# Substitutions in a minibinder against a SnoaL-like protein

Target, a SnoaL-like domain-containing protein from Bacteroidota: MNITDIATAFSNGAFAATYPYLSDQVVWIVVGEKTYAGKTAVTKQCEQVQIYFESVQTDFKTIQIITEAHKVVISGTAAFSKEGQLISFISACDIYEFNARQQLEKITSYCIPEKGI

Starting binder, 79 residues: QPFGFFGIEYYGFAKIFIMKNDFDDDAEIEDIEELDDQDDDRLAFRVYFKDKDGNRYVYDLYLDKKTGDIDGKLIDKRR

This is the structural model for those sequences.
Amino acid sequence: MNITDIATAFSNGAFAATYPYLSDQVVWIVVGEKTYAGKTAVTKQCEQVQIYFESVQTDFKTIQIITEAHKVVISGTAAFSKEGQLISFISACDIYEFNARQQLEKITSYCIPEKGI
Amino acid sequence: QPFGFFGIEYYGFAKIFIMKNDFDDDAEIEDIEELDDQDDDRLAFRVYFKDKDGNRYVYDLYLDKKTGDIDGKLIDKRR
């Protein structure tokens, strides 16, 4: 997987596919919420979020991907539904920074809940 | 506006609980707080929400990570 594929997998909730590419010193900043520092903390949070993703129907849409040198920026949306009803709708922008070994070193997530579209 | 709640999963599970327990679709989550959790097998969080009639509720919610079951304990109800 190249750095764009790794970033896309993470933004779309395919977390486990990204684990081999996480730096041991990876930091995930969810702006306005929490920071998860280190591979163990990041993967624990990924697994917690995955419990929710597996309990609902998910629709992830990528709007824009920008790749420049060792950084990937992904904007998109996520719609979550259960039994045909919209539960939540999120607009997101995620910034991924890779080290020289193409390991994911920093993730910055801006997640904006919306009233549904 | 700031995000106004912790974690997409907490908001999602709170909405599922609200839907399953016959609250209005228009119920508005006002805040979520993490609770201290001595058991790694569950999520424990407090949800503040308002129904369409203006009743405000505080529930403690407990999600079993293995089964996906959500149990709620009513803490407070005010108009």
């Amino acid at each position: 997987m190249n750095i764009t594929d790794i970033a896309t997998a993470f933004s779309n909730g395919a977390f486990a596919a990204t684990y081999p590419y996480l730096s041991d010193q990876v930091v995930w900043i969810v702006v306005g919420e929490k920071t998860y520092a280190g591979k163990t903390a990041v993967t624990k949070q990924c697994e917690q979020v995955q419990i929710y993703f597996e309990s609902v129907q998910t629709d992830f849409k990528t709007i824009q991907i920008i790749t420049e040198a060792h950084k990937v920026v992904i904007s998109g949306t996520a719609a979550f539904s259960k039994e045909g009803q919209l539960i939540s709708f999120i607009s997101a922008c995620d910034i991924y920074e890779f080290n020289a070994r193409q390991q994911l070193e920093k993730i910055t997530s801006y997640c904006i809940p919306e009233k549904g579209i | 506006q700031p995000f106004g709640f912790f974690g997409i999963e907490y908001y999602g599970f709170a909405k599922i609980f609200i839907m399953k327990n016959d609250f209005d679709d228009d119920a508005e989550i006002e805040d979520i707080e993490e609770l201290d959790d001595q058991d790694d097998d569950r999520l424990a969080f407090r949800v503040y929400f308002k129904d369409k009639d203006g009743n405000r509720y505080v529930y403690d919610l407990y999600l079993d990570k293995k089964t996906g079951d959500i149990d709620g304990k009513l803490i407070d109800k005010r108009r």

The site combines a helical stretch of the target, Q45 to S55, with strands and loops around E33, K82 to I90, and P113. The binder's first helix lies across it, with E9 hydrogen-bonding to target Q45 and Q48, F13 against target I51 and Y52, and I16 against target K82 and I87. Just before that helix, binder F5 rests on target P113.

All structures and binding effects here are computed, not measured. Each mutant is made from the running best and compared with it.

## G4K/K15R

With G4K/K15R, affinity for the target will probably increase. Binder K4 only grazes target G32, and helix residue R15 lies against target I87 as the lysine did. The gains appear elsewhere: binder F3 now touches target G32, and F5 forms a backbone hydrogen bond with it, although binder Y11 leaves target S88. Replacing a flexible glycine may steady the loop, but the two effects cannot be separated. This mutant becomes the running best.

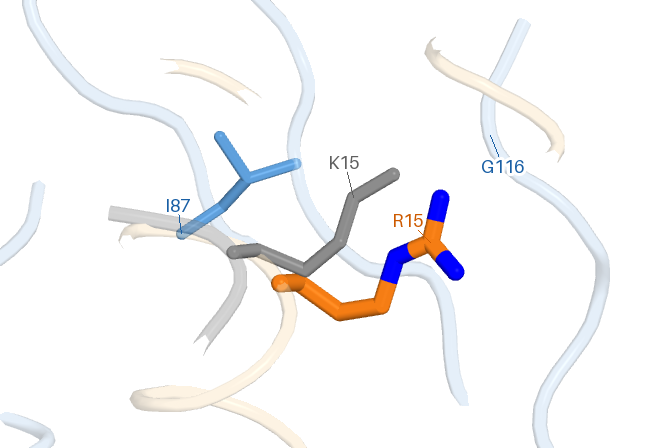
K15R near target I87 and G116, with the old side chain gray, the new one orange and target residues blue. In every panel, a dashed line is a polar contact in that particular model; the discussion ignores those that don't recur across predictions.

## F5R/Y10K/Y11A

It would seem that F5R/Y10K/Y11A leaves predicted affinity far lower. No reliable binding arrangement emerges. Previously, binder F5 sat among target V30, E33, C111 and P113, while helix residues Y10 and Y11 hydrogen-bonded to target Q48 and covered P113, respectively. Removing all these rings probably strips away much of the nonpolar contact surface.

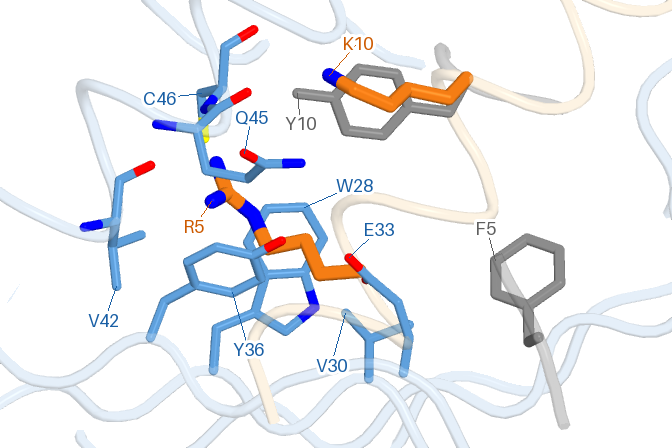
F5R/Y10K laid onto the earlier pose, near target V30, E33, Y36 and Q45.

## F3K/M19Y/L43F

The predicted effect of F3K/M19Y/L43F on binding is negative. Binder F3 lay against target V31 and G32, whereas K3 finds no lasting partner, perhaps because lysine offers no flat face. Binder Y19 keeps the methionine's contacts with target Q85 and I87 but loses K82. On a binder strand, F43 retains target Q48 and adds I51. No single substitution can be blamed.

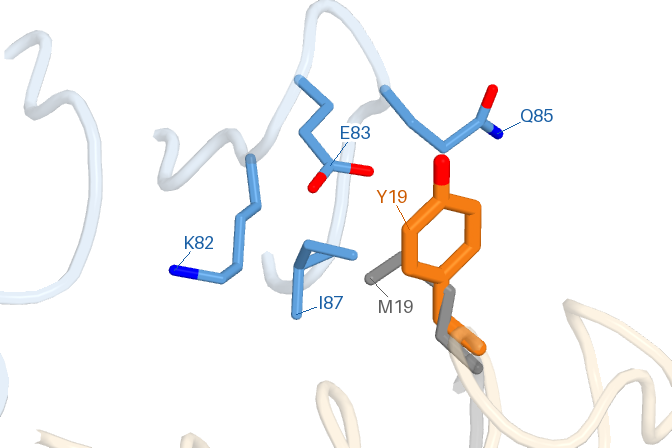
M19Y beside target K82, E83, Q85 and I87.

## P2N/F3Y/K52T

With P2N/F3Y/K52T, affinity will probably stay about the same. Binder loop positions 2 and 52 have no steady target contact before or after. Binder Y3 trades the phenylalanine's packing on target V31 and G32 for a hydrogen bond to the backbone of target C111, plausibly an even exchange. The running best is kept.

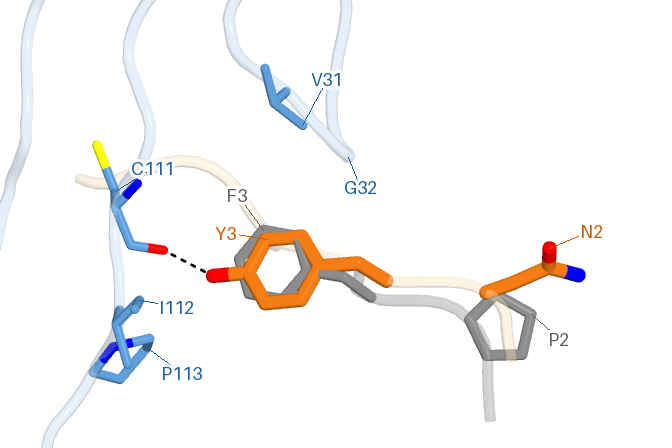
F3Y and P2N with target V31, G32, C111 and P113.

## E9T/F13Y/L63N

E9T/F13Y/L63N would seem to leave modelled affinity lower. Binder E9 hydrogen-bonded to target Q45 and Q48, but T9 touches only target Y52, probably being too short to reach those amides. Binder Y13 keeps target Y52 and loses I51, while strand residue N63 gives up the leucine's faint contact with I51. All these changes loosen contact with the target helix.

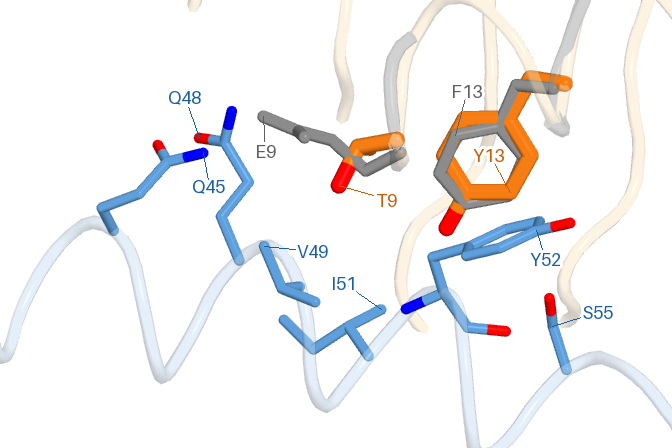
E9T and F13Y facing target Q45, Q48, I51 and Y52.

## G12S/L63A

The computed effect of G12S/L63A is strongly negative, and the binder has no dependable pose. Its helix residue G12 only brushed target Y52 and I87, and L63 only brushed target I51, so lost contacts explain little. Serine may crowd a close approach between the proteins, or alanine may weaken the binder's own packing.

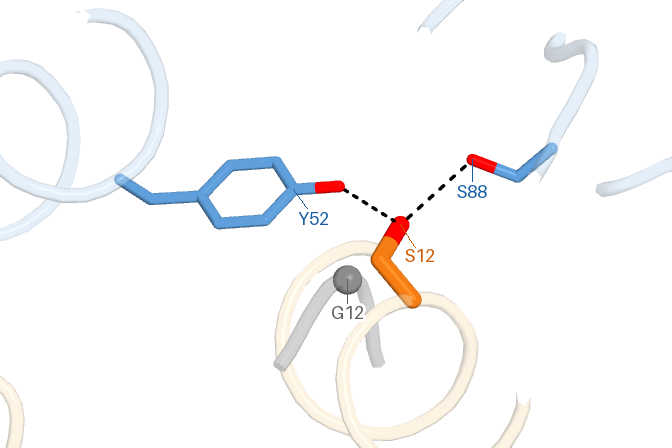
G12S near target Y52 and S88.

## Y11R/L43Q/K65D

With Y11R/L43Q/K65D, affinity is expected to drop sharply. Binder R11 still meets target P113, and loop residue D65 still meets target I51. Binder Q43 replaces the leucine's packing on target Q48 with a hydrogen bond, but binder E9 and Y10 lose theirs to that residue. Arginine may also be a poor stand-in for an aromatic ring against proline.

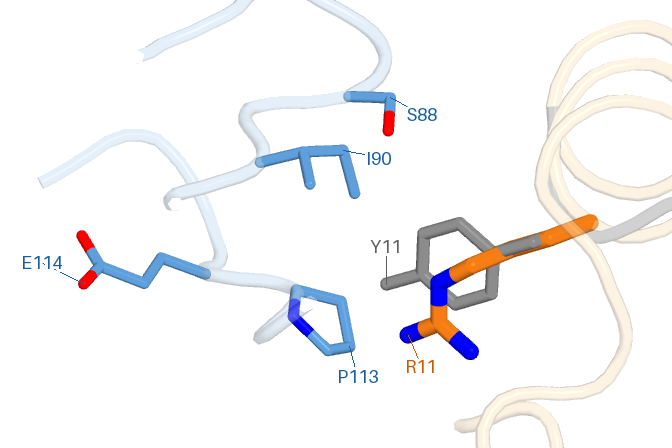
Y11R among target S88, I90, P113 and E114.

## I16L/M19Y/D25L

It would seem that I16L/M19Y/D25L leaves predicted affinity higher. Binder L16 keeps the isoleucine's contacts with target K82 and I87 and also reaches V56. Binder Y19 retains target K82, Q85 and I87 while adding packing and a hydrogen bond with E83. Loop residue L25 settles against target Q85, which the aspartate only skimmed.

Elsewhere, binder R15 hydrogen-bonds to the backbone of target I87 and binder F5 reaches target I90, though binder Y10 loses its bond to target Q48. M19Y also appeared in a less favorable mutant, so its value may depend on its neighbors. All three substitutions enter the running best.

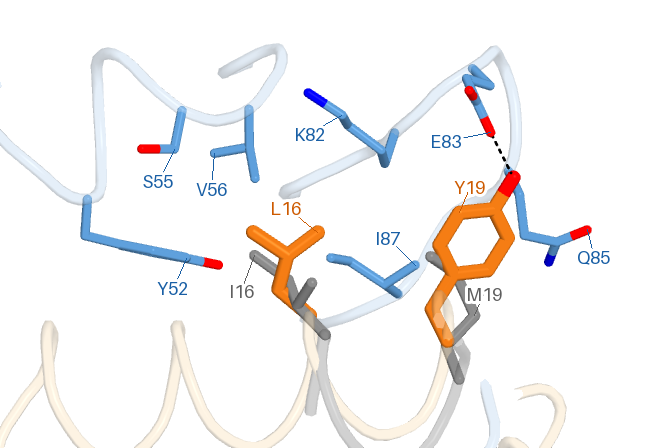
I16L and M19Y with target V56, K82, E83, Q85 and I87.

## L16F/L43D

The predicted effect of L16F/L43D on binding is strongly negative. Binder F16 holds target K82 and I87 but misses V56, suggesting that a rigid ring fits less well than leucine. Binder D43 hardly reaches target Q48, where leucine made firm contact. Its charge and poor fit for a strand may add to the cost.

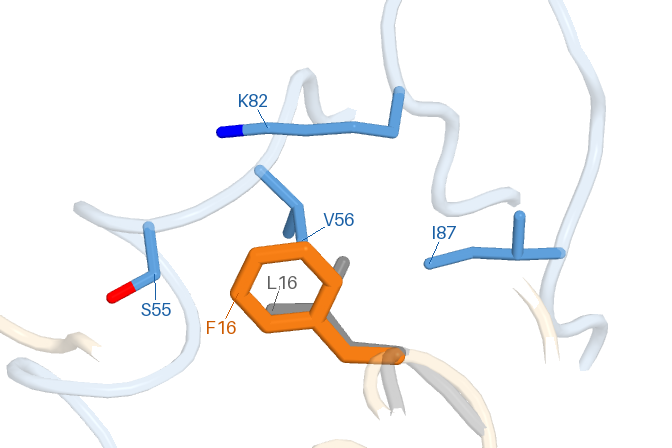
L16F beside target S55, V56, K82 and I87.

## F5M/G7N/L43Q

With F5M/G7N/L43Q, affinity will probably fall a long way. Binder F5 nestled among target V30, I90, C111 and P113. M5 keeps only C111 of these, shifting toward V31, G32 and Y110. Binder N7 adds hydrogen bonds to target E33 and Y36, which the glycine lacked, but Q43 only grazes target Q48 and binder E9 loses its bond there. New polar contacts apparently do not repay the disturbed packing.

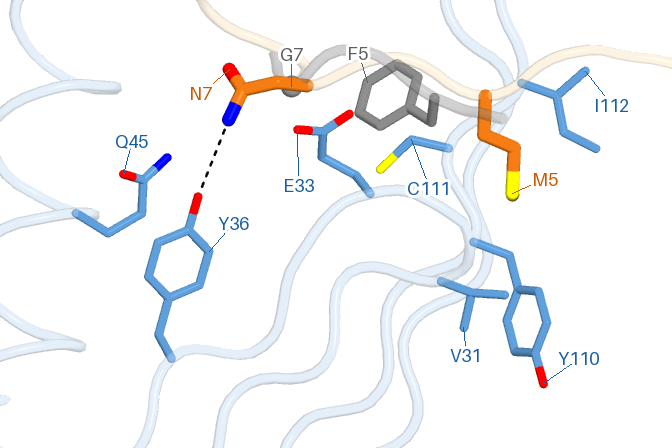
F5M and G7N with target V31, E33, Y36, Y110 and C111.

## F3H/F6A

F3H/F6A would seem to leave computed affinity lower. Binder position 3 moves from target V31 to P113, while position 6 barely meets target E33 with either side chain. Binder F5, though unchanged, loses target V30, I90 and the backbone bond to G32. The flanking rings may therefore help to position it.

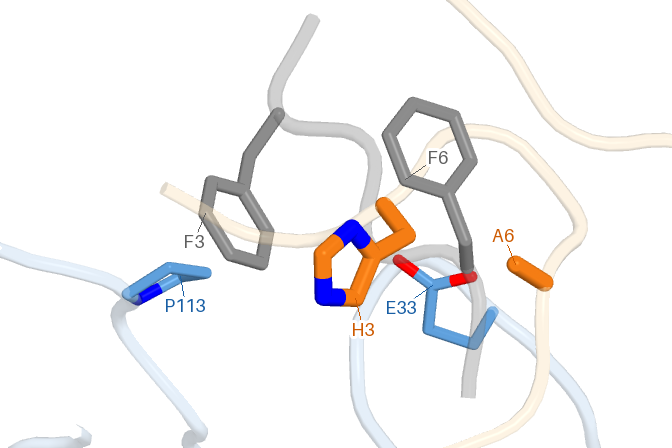
F3H and F6A near target E33 and P113, with the old binder laid onto the new pose.

## F5M/F13V/L43Y

The modelled effect of F5M/F13V/L43Y on binding is severely negative, with no trustworthy placement on the target. Binder F5 had filled the patch around target V30 and P113, F13 had covered target I51 and Y52, and L43 had rested on target Q48. Methionine and valine lack the broad faces of the rings they replace, so separate parts of the interface may weaken together.

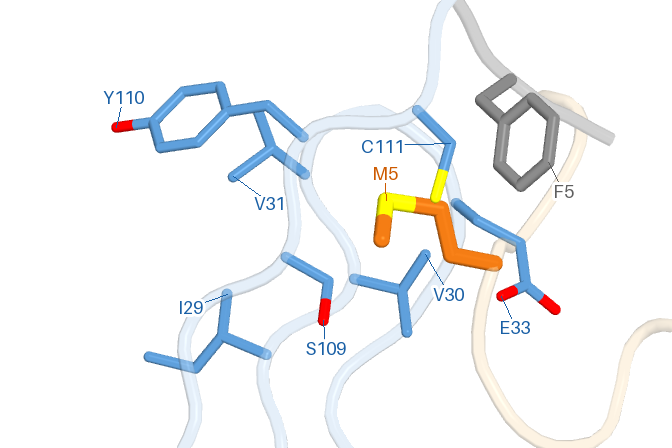
F5M laid onto the earlier pose, near target V30, V31, Y110 and C111.

## Y10N/L16Y/E34F

With Y10N/L16Y/E34F, affinity will probably decrease. Binder position 10 is marginal to the interface both before and after. Binder Y16, like F16 earlier, keeps target K82 and I87 but loses V56. On the binder's first strand, F34 cannot form the salt bridge that E34 made with target K34. Either loss could contribute.

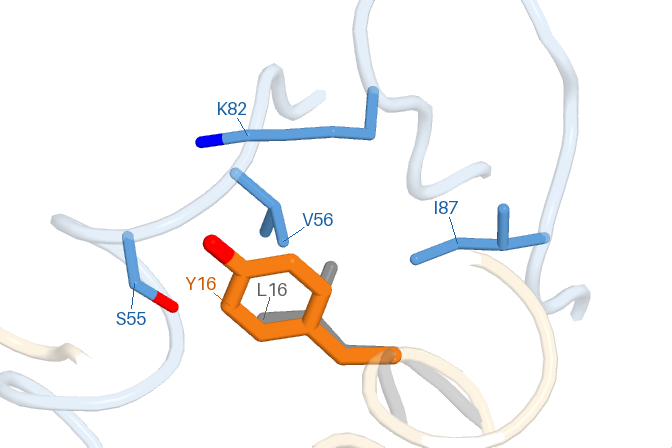
L16Y beside target S55, V56, K82 and I87.

## E9I/L25I/E34D

It would seem that E9I/L25I/E34D leaves predicted affinity much lower. Binder D34 preserves the salt bridge to target K34, and I25 keeps target Q85 while adding I87. Binder I9 still touches target Q48, but its side chain cannot make the glutamate's hydrogen bonds to Q45 and Q48. That is a likely cost, accompanied by binder F5 slipping away from target V30 and its bond to G32.

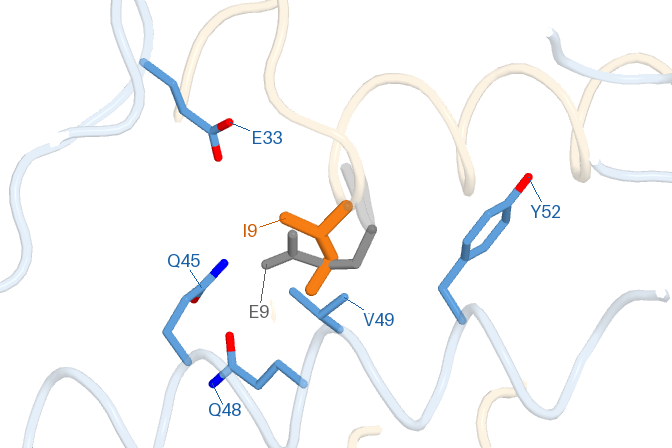
E9I facing target Q45, Q48, V49 and Y52.

## I8V/L16I/L25M

The predicted effect of I8V/L16I/L25M is strongly negative. Although the substitutions look conservative, the modelled binder relocates. Its I8 lay on target V49 and F53, whereas V8 lies near I66 and V73. Binder position 16 leaves target V56, K82 and I87 for C93 and Y110, and position 25 leaves target Q85. Isoleucine at 16 was compatible with the original site, so the shorter V8 or the combination may be responsible.

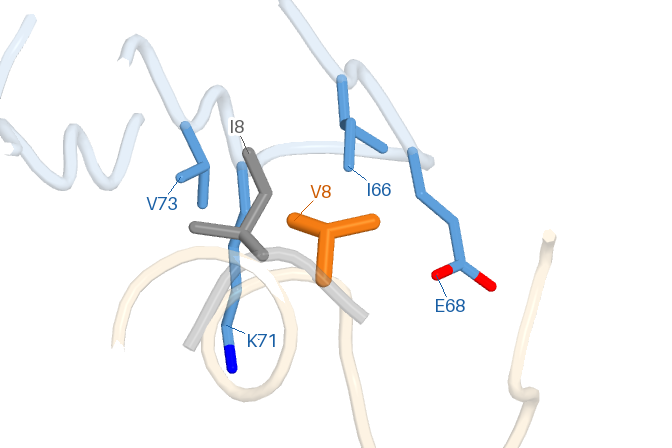
I8V near target I66, E68, K71 and V73, with the old binder laid onto the new pose.

## K4F/F5Y/K20R

With K4F/F5Y/K20R, affinity is expected to decrease. Binder F4 reaches target P113, where the lysine only brushed G32, and R20 avoids the lysine's close approach to the like-charged target K82. However, binder Y5 touches only target G32, abandoning the phenylalanine's nonpolar patch. Its hydroxyl may be unwelcome there, or F4 may compete for the space.

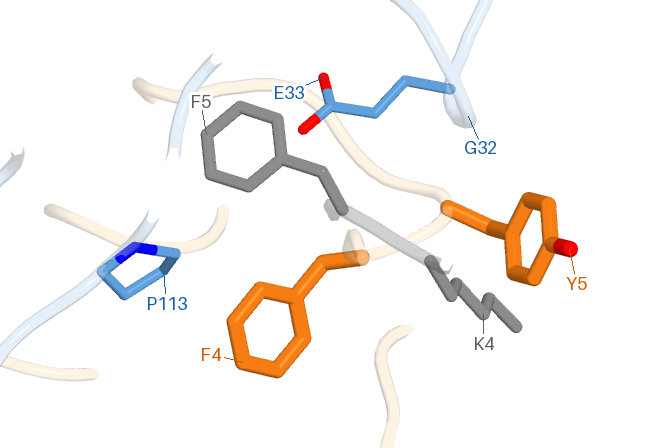
F5Y and K4F near target G32, E33 and P113, with the old binder laid onto the new pose.

## Y11A/Y19N/L25V

Y11A/Y19N/L25V would seem to leave modelled affinity far lower. Each side chain shrinks. Binder A11 no longer reaches target P113, N19 loses the tyrosine's contacts with target K82 and E83, and V25 only skims target Q85. Binder R15 also loses its bond to the backbone of target I87. This side of the interface appears to need larger residues.

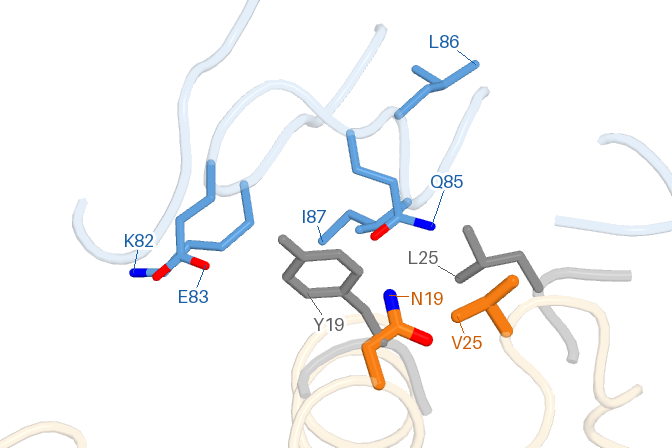
Y19N and L25V beside target K82, E83, Q85 and I87.

## F5D/Y11V

The computed effect of F5D/Y11V on binding is strongly negative, and the pose changes. Binder D5 makes no lasting target contact, while V11 meets target I66 instead of P113. A carboxylate is costly to bury among nonpolar residues such as target V30 and I90, and valine probably cannot replace the tyrosine's cover over P113.

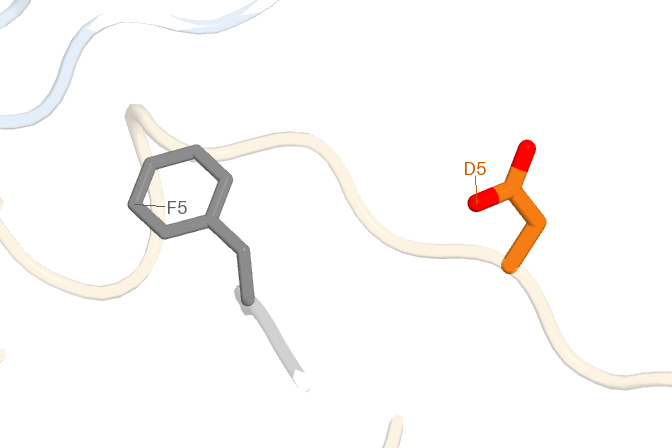
F5D with the old binder laid onto the new pose, where no target residue is close enough to draw.

## The resulting design

The best design overall carries G4K/K15R/I16L/M19Y/D25L: QPFKFFGIEYYGFARLFIYKNDFDLDAEIEDIEELDDQDDDRLAFRVYFKDKDGNRYVYDLYLDKKTGDIDGKLIDKRR

It is predicted to bind far better than the starting binder, and its interface is modelled with confidence.

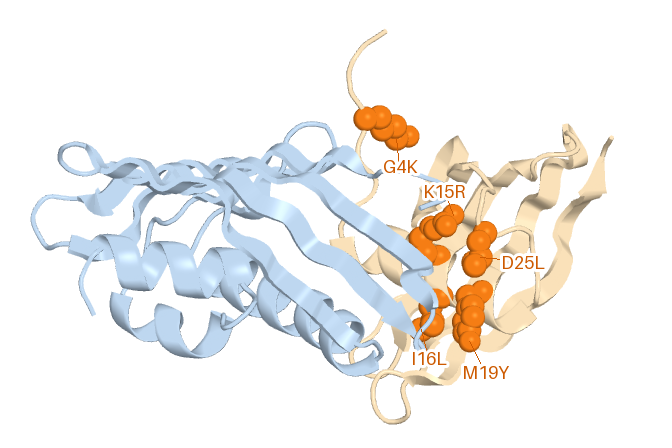
The final complex, with the target pale blue, the binder pale orange and side chains that differ from the start as orange spheres.

## What this target wants from a binder

The predictions favor phenylalanine at binder position 5, against target V30, I90, C111 and P113, with a backbone bond to G32 and tyrosine at binder position 11 also covering P113. Binder position 3 appears to accept phenylalanine or tyrosine. Along the target helix, they favor binder I8 against V49 and F53, F13 against I51 and Y52, L43 against Q48, and E9 hydrogen-bonding to Q45 and Q48.

Around target K82 to S88, the favored binder combination is R15 for a bond to the target backbone, L16 for reaching V56, Y19 for packing and a bond to E83, and L25 against Q85. An acid at binder position 34 pairs with target K34.

The predictions argue against replacing binder F5, Y11, E9 or L43, placing rings at 16, shrinking 8, 13 or 19, and possibly enlarging G12. Because every mutant combines substitutions, these preferences remain inferences, firmest where different replacements at one position repeatedly accompany weaker predicted binding.